# Mutating a nanobody against a DUF960 protein

The starting design is a nanobody that sits against a DUF960 domain-containing protein from Mycoplasmatota, mainly through CDR2 and the neighboring framework. All structures and binding effects described here are computed, not measured.

Target sequence: MMKHKCTFSRSTRYLTRGISETVPLEIQIFMWSEIDKVVVAEQVDYLQVFEFKVKENHIEIEHRQEDPAYKKVHKVKKLNDYISLDQIKVFVIDDIDHSTMLLSSEY

Starting nanobody: EVQLVESGGGLVQAGGSLRLFCAASGFTFSSYLMAWLRQAPGKRREWVALILTNGTRLYADSVKDRFTISRDNAKNTVSLQMNSLKPEDTAIYFCARGTYGDFDLWGQGTQVTVSS

Predicted complex (target, then binder):
Amino acid sequence: MMKHKCTFSRSTRYLTRGISETVPLEIQIFMWSEIDKVVVAEQVDYLQVFEFKVKENHIEIEHRQEDPAYKKVHKVKKLNDYISLDQIKVFVIDDIDHSTMLLSSEY
Amino acid sequence: EVQLVESGGGLVQAGGSLRLFCAASGFTFSSYLMAWLRQAPGKRREWVALILTNGTRLYADSVKDRFTISRDNAKNTVSLQMNSLKPEDTAIYFCARGTYGDFDLWGQGTQVTVSS
Repeated sequence: MMKHKCTFSRSTRYLTRGISETVPLEIQIFMWSEIDKVVVAEQVDYLQVFEFKVKENHIEIEHRQEDPAYKKVHKVKKLNDYISLDQIKVFVIDDIDHSTMLLSSEY
Repeated sequence: EVQLVESGGGLVQAGGSLRLFCAASGFTFSSYLMAWLRQAPGKRREWVALILTNGTRLYADSVKDRFTISRDNAKNTVSLQMNSLKPEDTAIYFCARGTYGDFDLWGQGTQVTVSS
């Protein structure tokens, strides 16, 4: 059963070791801030997906969810070495009283 | 002078609790994200908890349901309540500040030792 009122509560957000070792902190904060926007709009799915493509001069960050359908692609200037992010997929999953950010390979 | 000073570390039995404090001085505390990190001997420093300027709290999965980060912008302090402590929590705990996901100011650290 799909949950229409996922909260991604800002007081109970968790990160796996894979995220902390692979994703620069500024990118983690960016992903949470994009989730906050869809939560404020009350159009949020329990599963948020982020995909990364590292380009020569920037990184492309695709943020999507399935229901309601939402997709937004961000072009972000490289502030640091982001090579570890290339082709990486990140899930953020709301599990009622907490949410967890993890690599898709950790699912 | 711009500094962070940790306190509250010590020796505690497994299952016990400690509360760490970090006092900040010399900068506009409310403009920075604050974090607790830890490092056990021979291990890499690992991120434990973060609190953003807007109050958002992020935690390592390893401390789920056991640790709580808090900040008091009026007193320029950040704290870490640690419950249900385990021997693997034994480490030097560091307070740090950041602005862009980089930590540019660190405290000296406070030792936490959890005996079995």

Numbering runs sequentially along each chain, not by an antibody scheme. The binder's R57, Y59 and D61 form backbone hydrogen bonds with the target's R10, R13 and L15. Nearby, binder L50, L52 and F103 rest against L25 and I29 of a target helix. Each variant is made from and compared with the reference, the best design so far.

## L50→K/L52→Q

What happens when two CDR2 leucines become polar? The variant is far inferior by the score. The leucines lie against target L25 and I29, and without them the binder cannot be placed reliably. Burying a charge and an amide against hydrocarbon is probably costly.

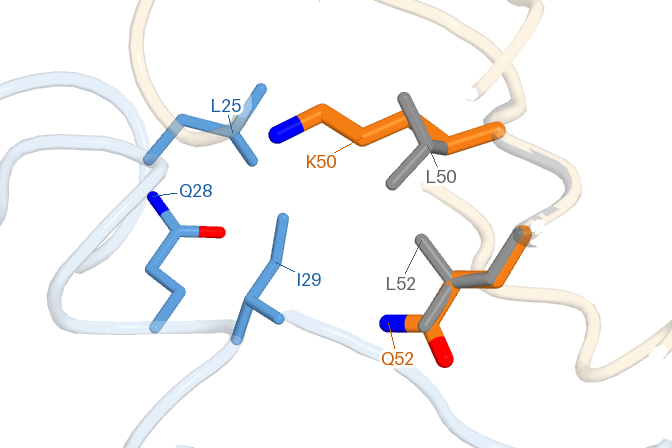
L50→K/L52→Q laid onto the earlier pose near target L25, Q28 and I29, with old side chains gray, new ones orange and target residues blue. The close-ups each come from a single predicted structure, whose polar contacts are dashed; a bond that most other predictions lack is treated as absent in the text.

## L52→R/G55→Y

How do arginine and tyrosine fare in CDR2? By the score, they are far inferior. Binder L52 meets target I29, while G55 has no steady partner. The variant's position is uncertain, so lost hydrophobic contact and added bulk are only possible causes.

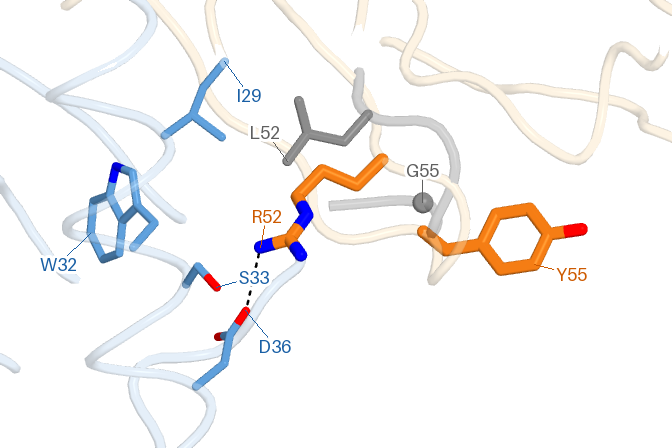
L52→R/G55→Y with target I29, W32, S33 and D36.

## L50→I

Does exchanging leucine for its isomer matter? It does: this variant is superior by the score and becomes the reference. Both side chains touch target L25. Isoleucine branches closer to the backbone and may fit more snugly, though the contacts do not show why it wins.

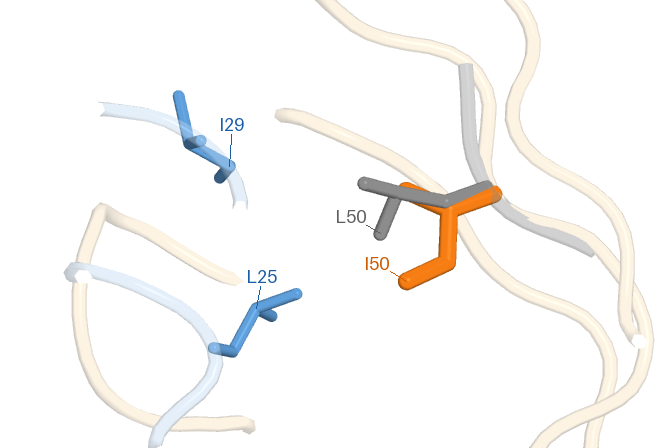
L50→I with target L25 and I29.

## R57→K/Y100→H

What do lysine in CDR2 and histidine in CDR3 bring? The pair is superior by the score, and both are carried forward. Binder K57 keeps arginine's backbone hydrogen bond to target R10 and its contact with S11. Binder H100, like the tyrosine, only grazes target E26. These unchanged contacts leave the gain unexplained.

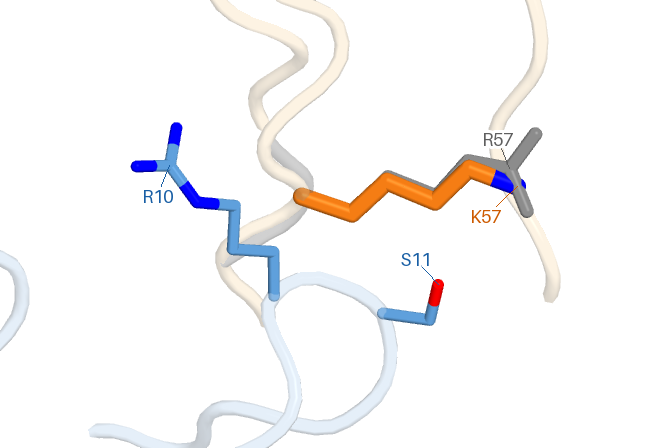
R57→K with target R10 and S11.

## L52→T/G55→A

How does the binder respond to threonine and alanine here? The result is far inferior by the score. In the reference, L52 covers target I29 and G55 brushes target R10, but the variant finds no dependable placement. Threonine may offer too little nonpolar surface, or the loop may need glycine's flexibility.

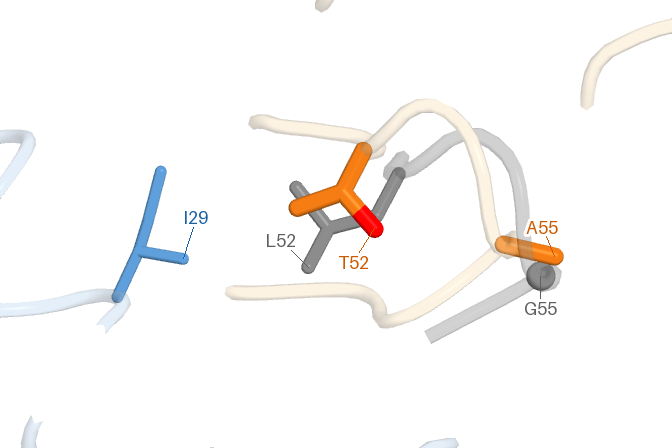
L52→T/G55→A with target I29.

## L52→I/Y59→F

What follows from two conservative mutations? The score marks the variant as far inferior. Binder I52 still meets target I29, and F59 retains the backbone bonds to target R13 and L15 and the contact with Y14. Altered branching or the missing hydroxyl could matter, but the contacts offer no explanation.

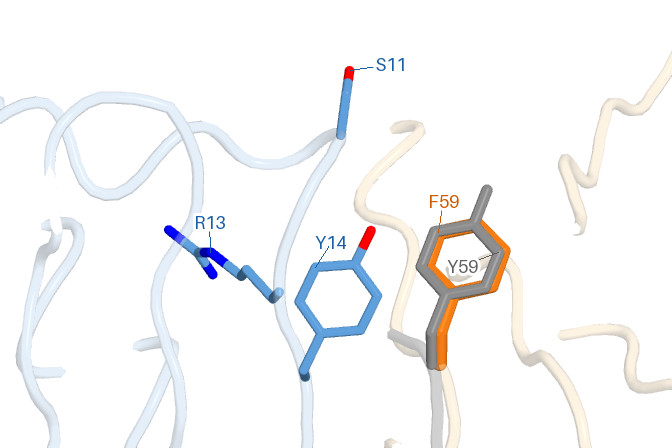
Y59→F with target S11, R13 and Y14.

## H100→Y/G101→Y

What is the effect of two tyrosines in CDR3? This variant is inferior by the score. Binder H100 and G101 only skim the target, whereas Y100 rests on target I29 and Y101 on target E26 and L79. The added contact brings no net benefit, perhaps because replacing glycine strains the loop.

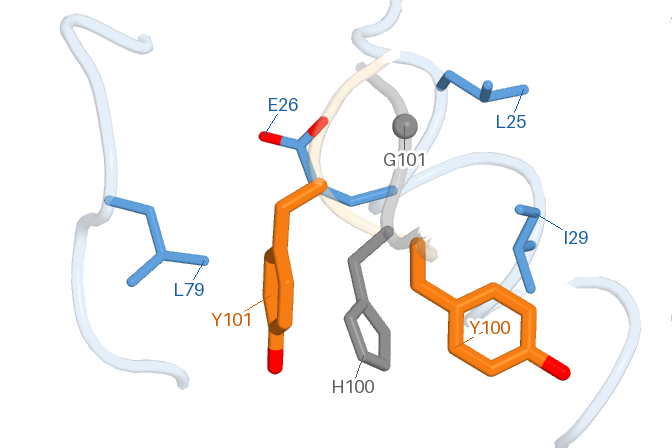
H100→Y/G101→Y with target L25, E26, I29 and L79.

## G55→E/L58→Y

Where do an acid and an aromatic ring leave the design? They leave it far inferior by the score. Binder L58 lies against target R13 and W32, with G55 just reaching target R10. No clear binding mode emerges afterward. Tyrosine may crowd the leucine's site, though losing glycine could also be responsible.

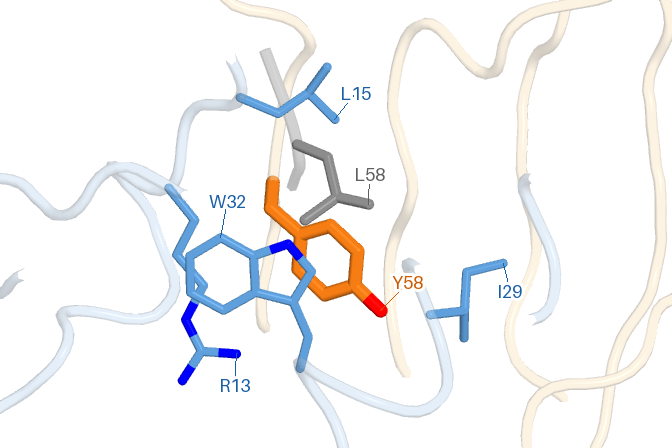
L58→Y with target R13, L15, I29 and W32.

## T53→D/N54→D

How do two adjacent aspartates fare? By the score, the variant is superior, and it becomes the reference. Binder N54 hardly reaches target R10, but D54 forms a salt bridge with it. Position 53 has no steady target contact before or after. The new charge pair plausibly explains the gain, although neither mutation is tested alone.

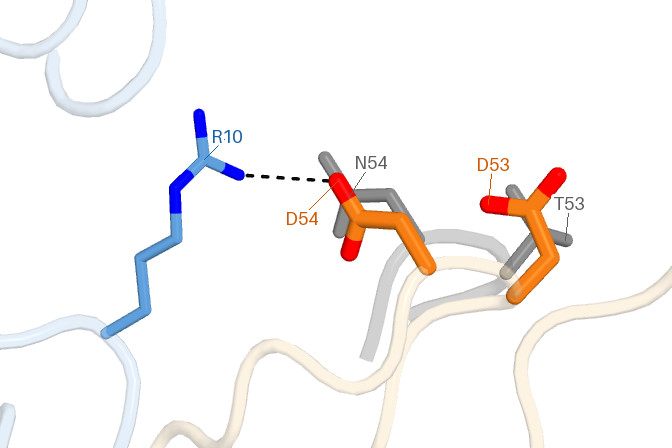
T53→D/N54→D with target R10.

## K57→R/H100→W

What if arginine returns alongside a CDR3 tryptophan? The combination is far inferior by the score. Binder position 57 keeps its contacts with target R10 and S11. W100 spreads over target E26, I29 and F30, where histidine only brushes E26. The large ring may be awkward to accommodate, but the contacts do not establish the cause.

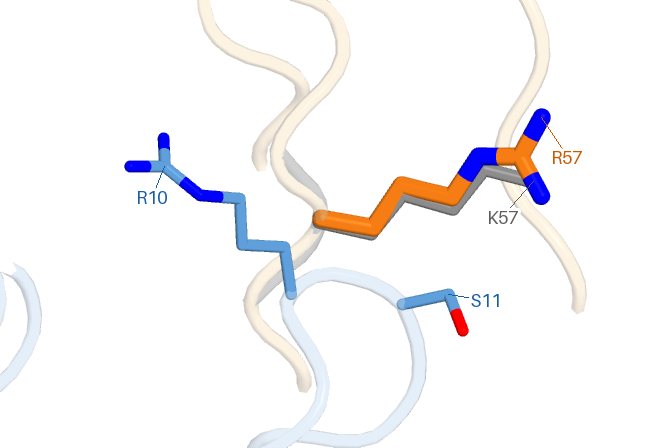
K57→R with target R10 and S11.

## T56→D/G101→L

What comes of another CDR2 aspartate and a CDR3 leucine? The variant proves far inferior by the score. Binder T56 hydrogen-bonds to target R10 and leans on R10 and R13, while G101 skims target L25 and E26. The mutated binder has no reliable placement, possibly because threonine's fit or glycine's compactness is lost.

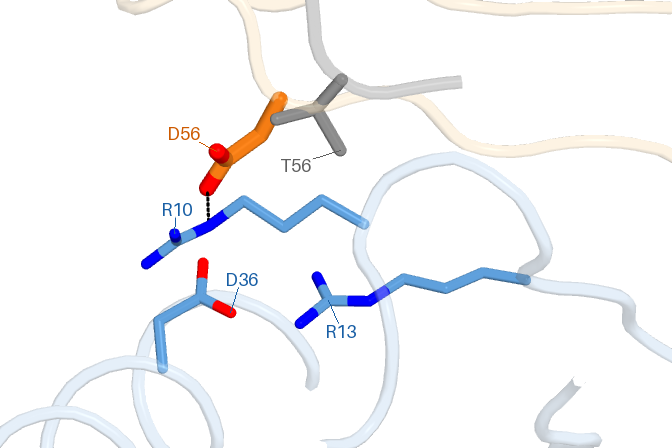
T56→D with target R10, R13 and D36.

## T56→Y/Y59→W

How do larger, aromatic side chains do at these sites? They are far inferior by the score. The reference holds target R10 and R13 with T56, and its Y59 lies against target Y14. The variant's docking is unresolved, and the extra bulk may obstruct the close approach that backbone pairing requires.

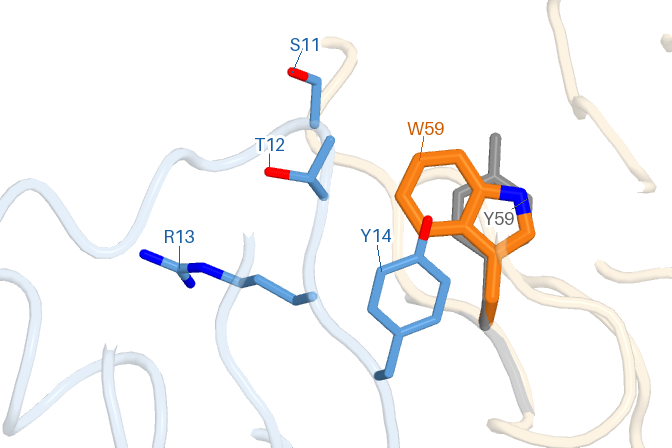
Y59→W laid onto the earlier pose, with target S11, T12, R13 and Y14.

## L52→F/D54→E

What happens when two residues grow but keep their chemical character? By the score, the outcome is far inferior. Binder L52 contacts target I29 and D54 pairs with target R10, but the variant is too uncertainly placed to confirm either interaction. Size may matter at one or both sites.

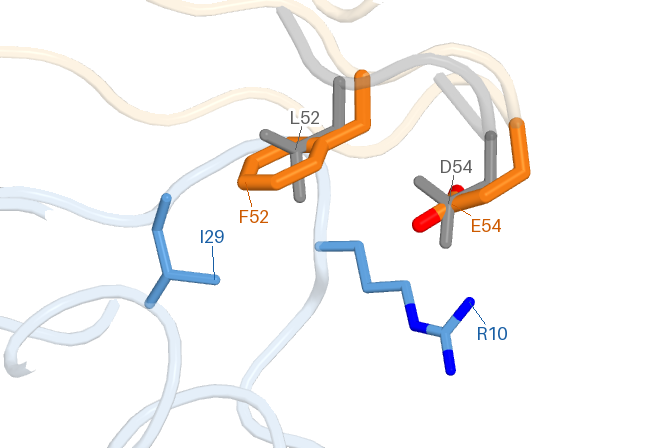
L52→F/D54→E with target R10 and I29.

## I50→L/G101→L

How does leucine at both positions compare? It is far inferior by the score. Binder position 50 still touches target L25, and L101 presses against target E26, which glycine only grazes. The first mutation undoes an earlier gain and probably contributes, while the share due to L101 is unknown.

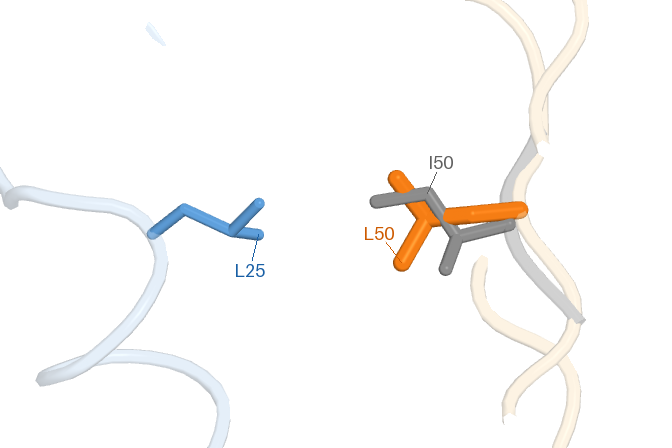
I50→L with target L25.

## K57→Q/L58→Y

What do glutamine and tyrosine do side by side? They give a far inferior variant by the score. Binder K57 bonds to the backbone of target R10, and L58 nestles among target R13, L15 and W32. As in the other variant carrying Y58, no trustworthy arrangement appears, which casts suspicion on tyrosine without isolating it.

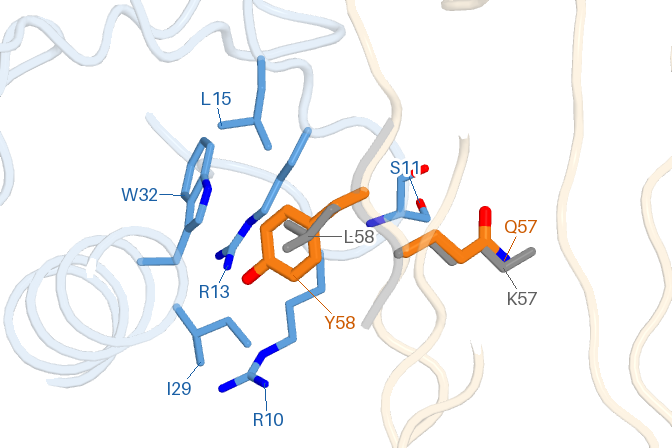
K57→Q/L58→Y laid onto the earlier pose, with target R10, S11, R13, L15, I29 and W32.

## T56→G/D102→F

What results from removing one side chain and making another aromatic? The variant is inferior by the score. Binder G56 loses threonine's hydrogen bond and packing, keeping only a faint touch on target R10. Position 102 has no steady partner either way, and binder D61 loses its contact with target T16. These losses plausibly account for the decline.

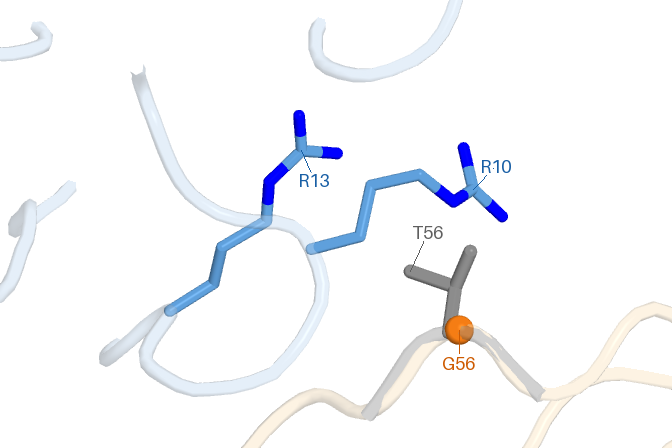
T56→G with target R10 and R13.

## I50→V/Y59→L

How do two smaller hydrophobic residues perform? By the score, they are inferior. Binder V50 no longer holds target L25, which binder L33 now touches. L59 preserves tyrosine's backbone bonds and its contact with target Y14. Valine may be too short, though losing the ring could also count.

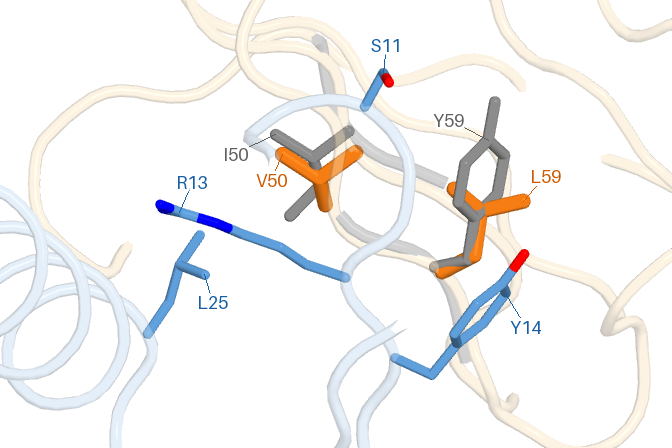
I50→V/Y59→L with target S11, R13, Y14 and L25.

## The resulting design

The best design carries L50→I/T53→D/N54→D/R57→K/Y100→H. It is far superior to the start by the score, and its interface is predicted with confidence.

Final nanobody: EVQLVESGGGLVQAGGSLRLFCAASGFTFSSYLMAWLRQAPGKRREWVAIILDDGTKLYADSVKDRFTISRDNAKNTVSLQMNSLKPEDTAIYFCARGTHGDFDLWGQGTQVTVSS

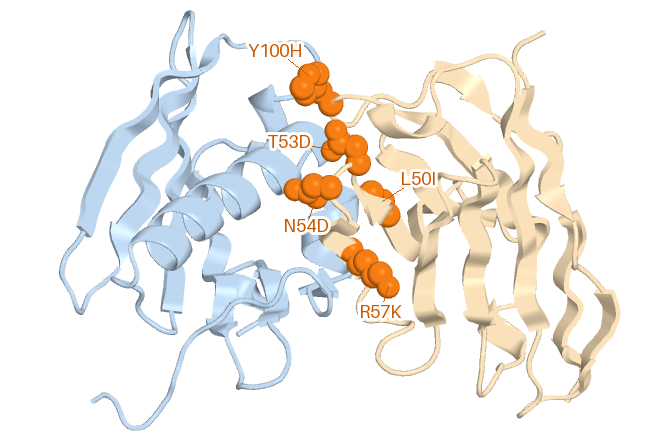
The final complex, with the target pale blue, the binder pale orange and side chains that differ from the start as orange spheres.

## What this target wants

The predictions favor a binder whose K57, Y59 and D61 pair with the backbone of target R10, R13 and L15. Around this pairing they favor medium-sized aliphatic side chains: I50 against target L25, L52 against target I29, and L58 among target R13, L15 and W32. Target R10 appears best served by a short acid at binder position 54 and a hydrogen-bonding threonine at 56.

Other modelled contacts are never varied. Binder E46 forms a salt bridge with target R17, W47 meets target L15, K64 reaches target Y14 and H98, and F103 touches target L25.

The predictions disfavor variants that replace binder L52, T56, L58 or Y59, give up the glycines at 55 and 101, or add bulk to CDR3 even when it makes more contact. These cautions come from paired mutations, so blame on any single residue remains tentative.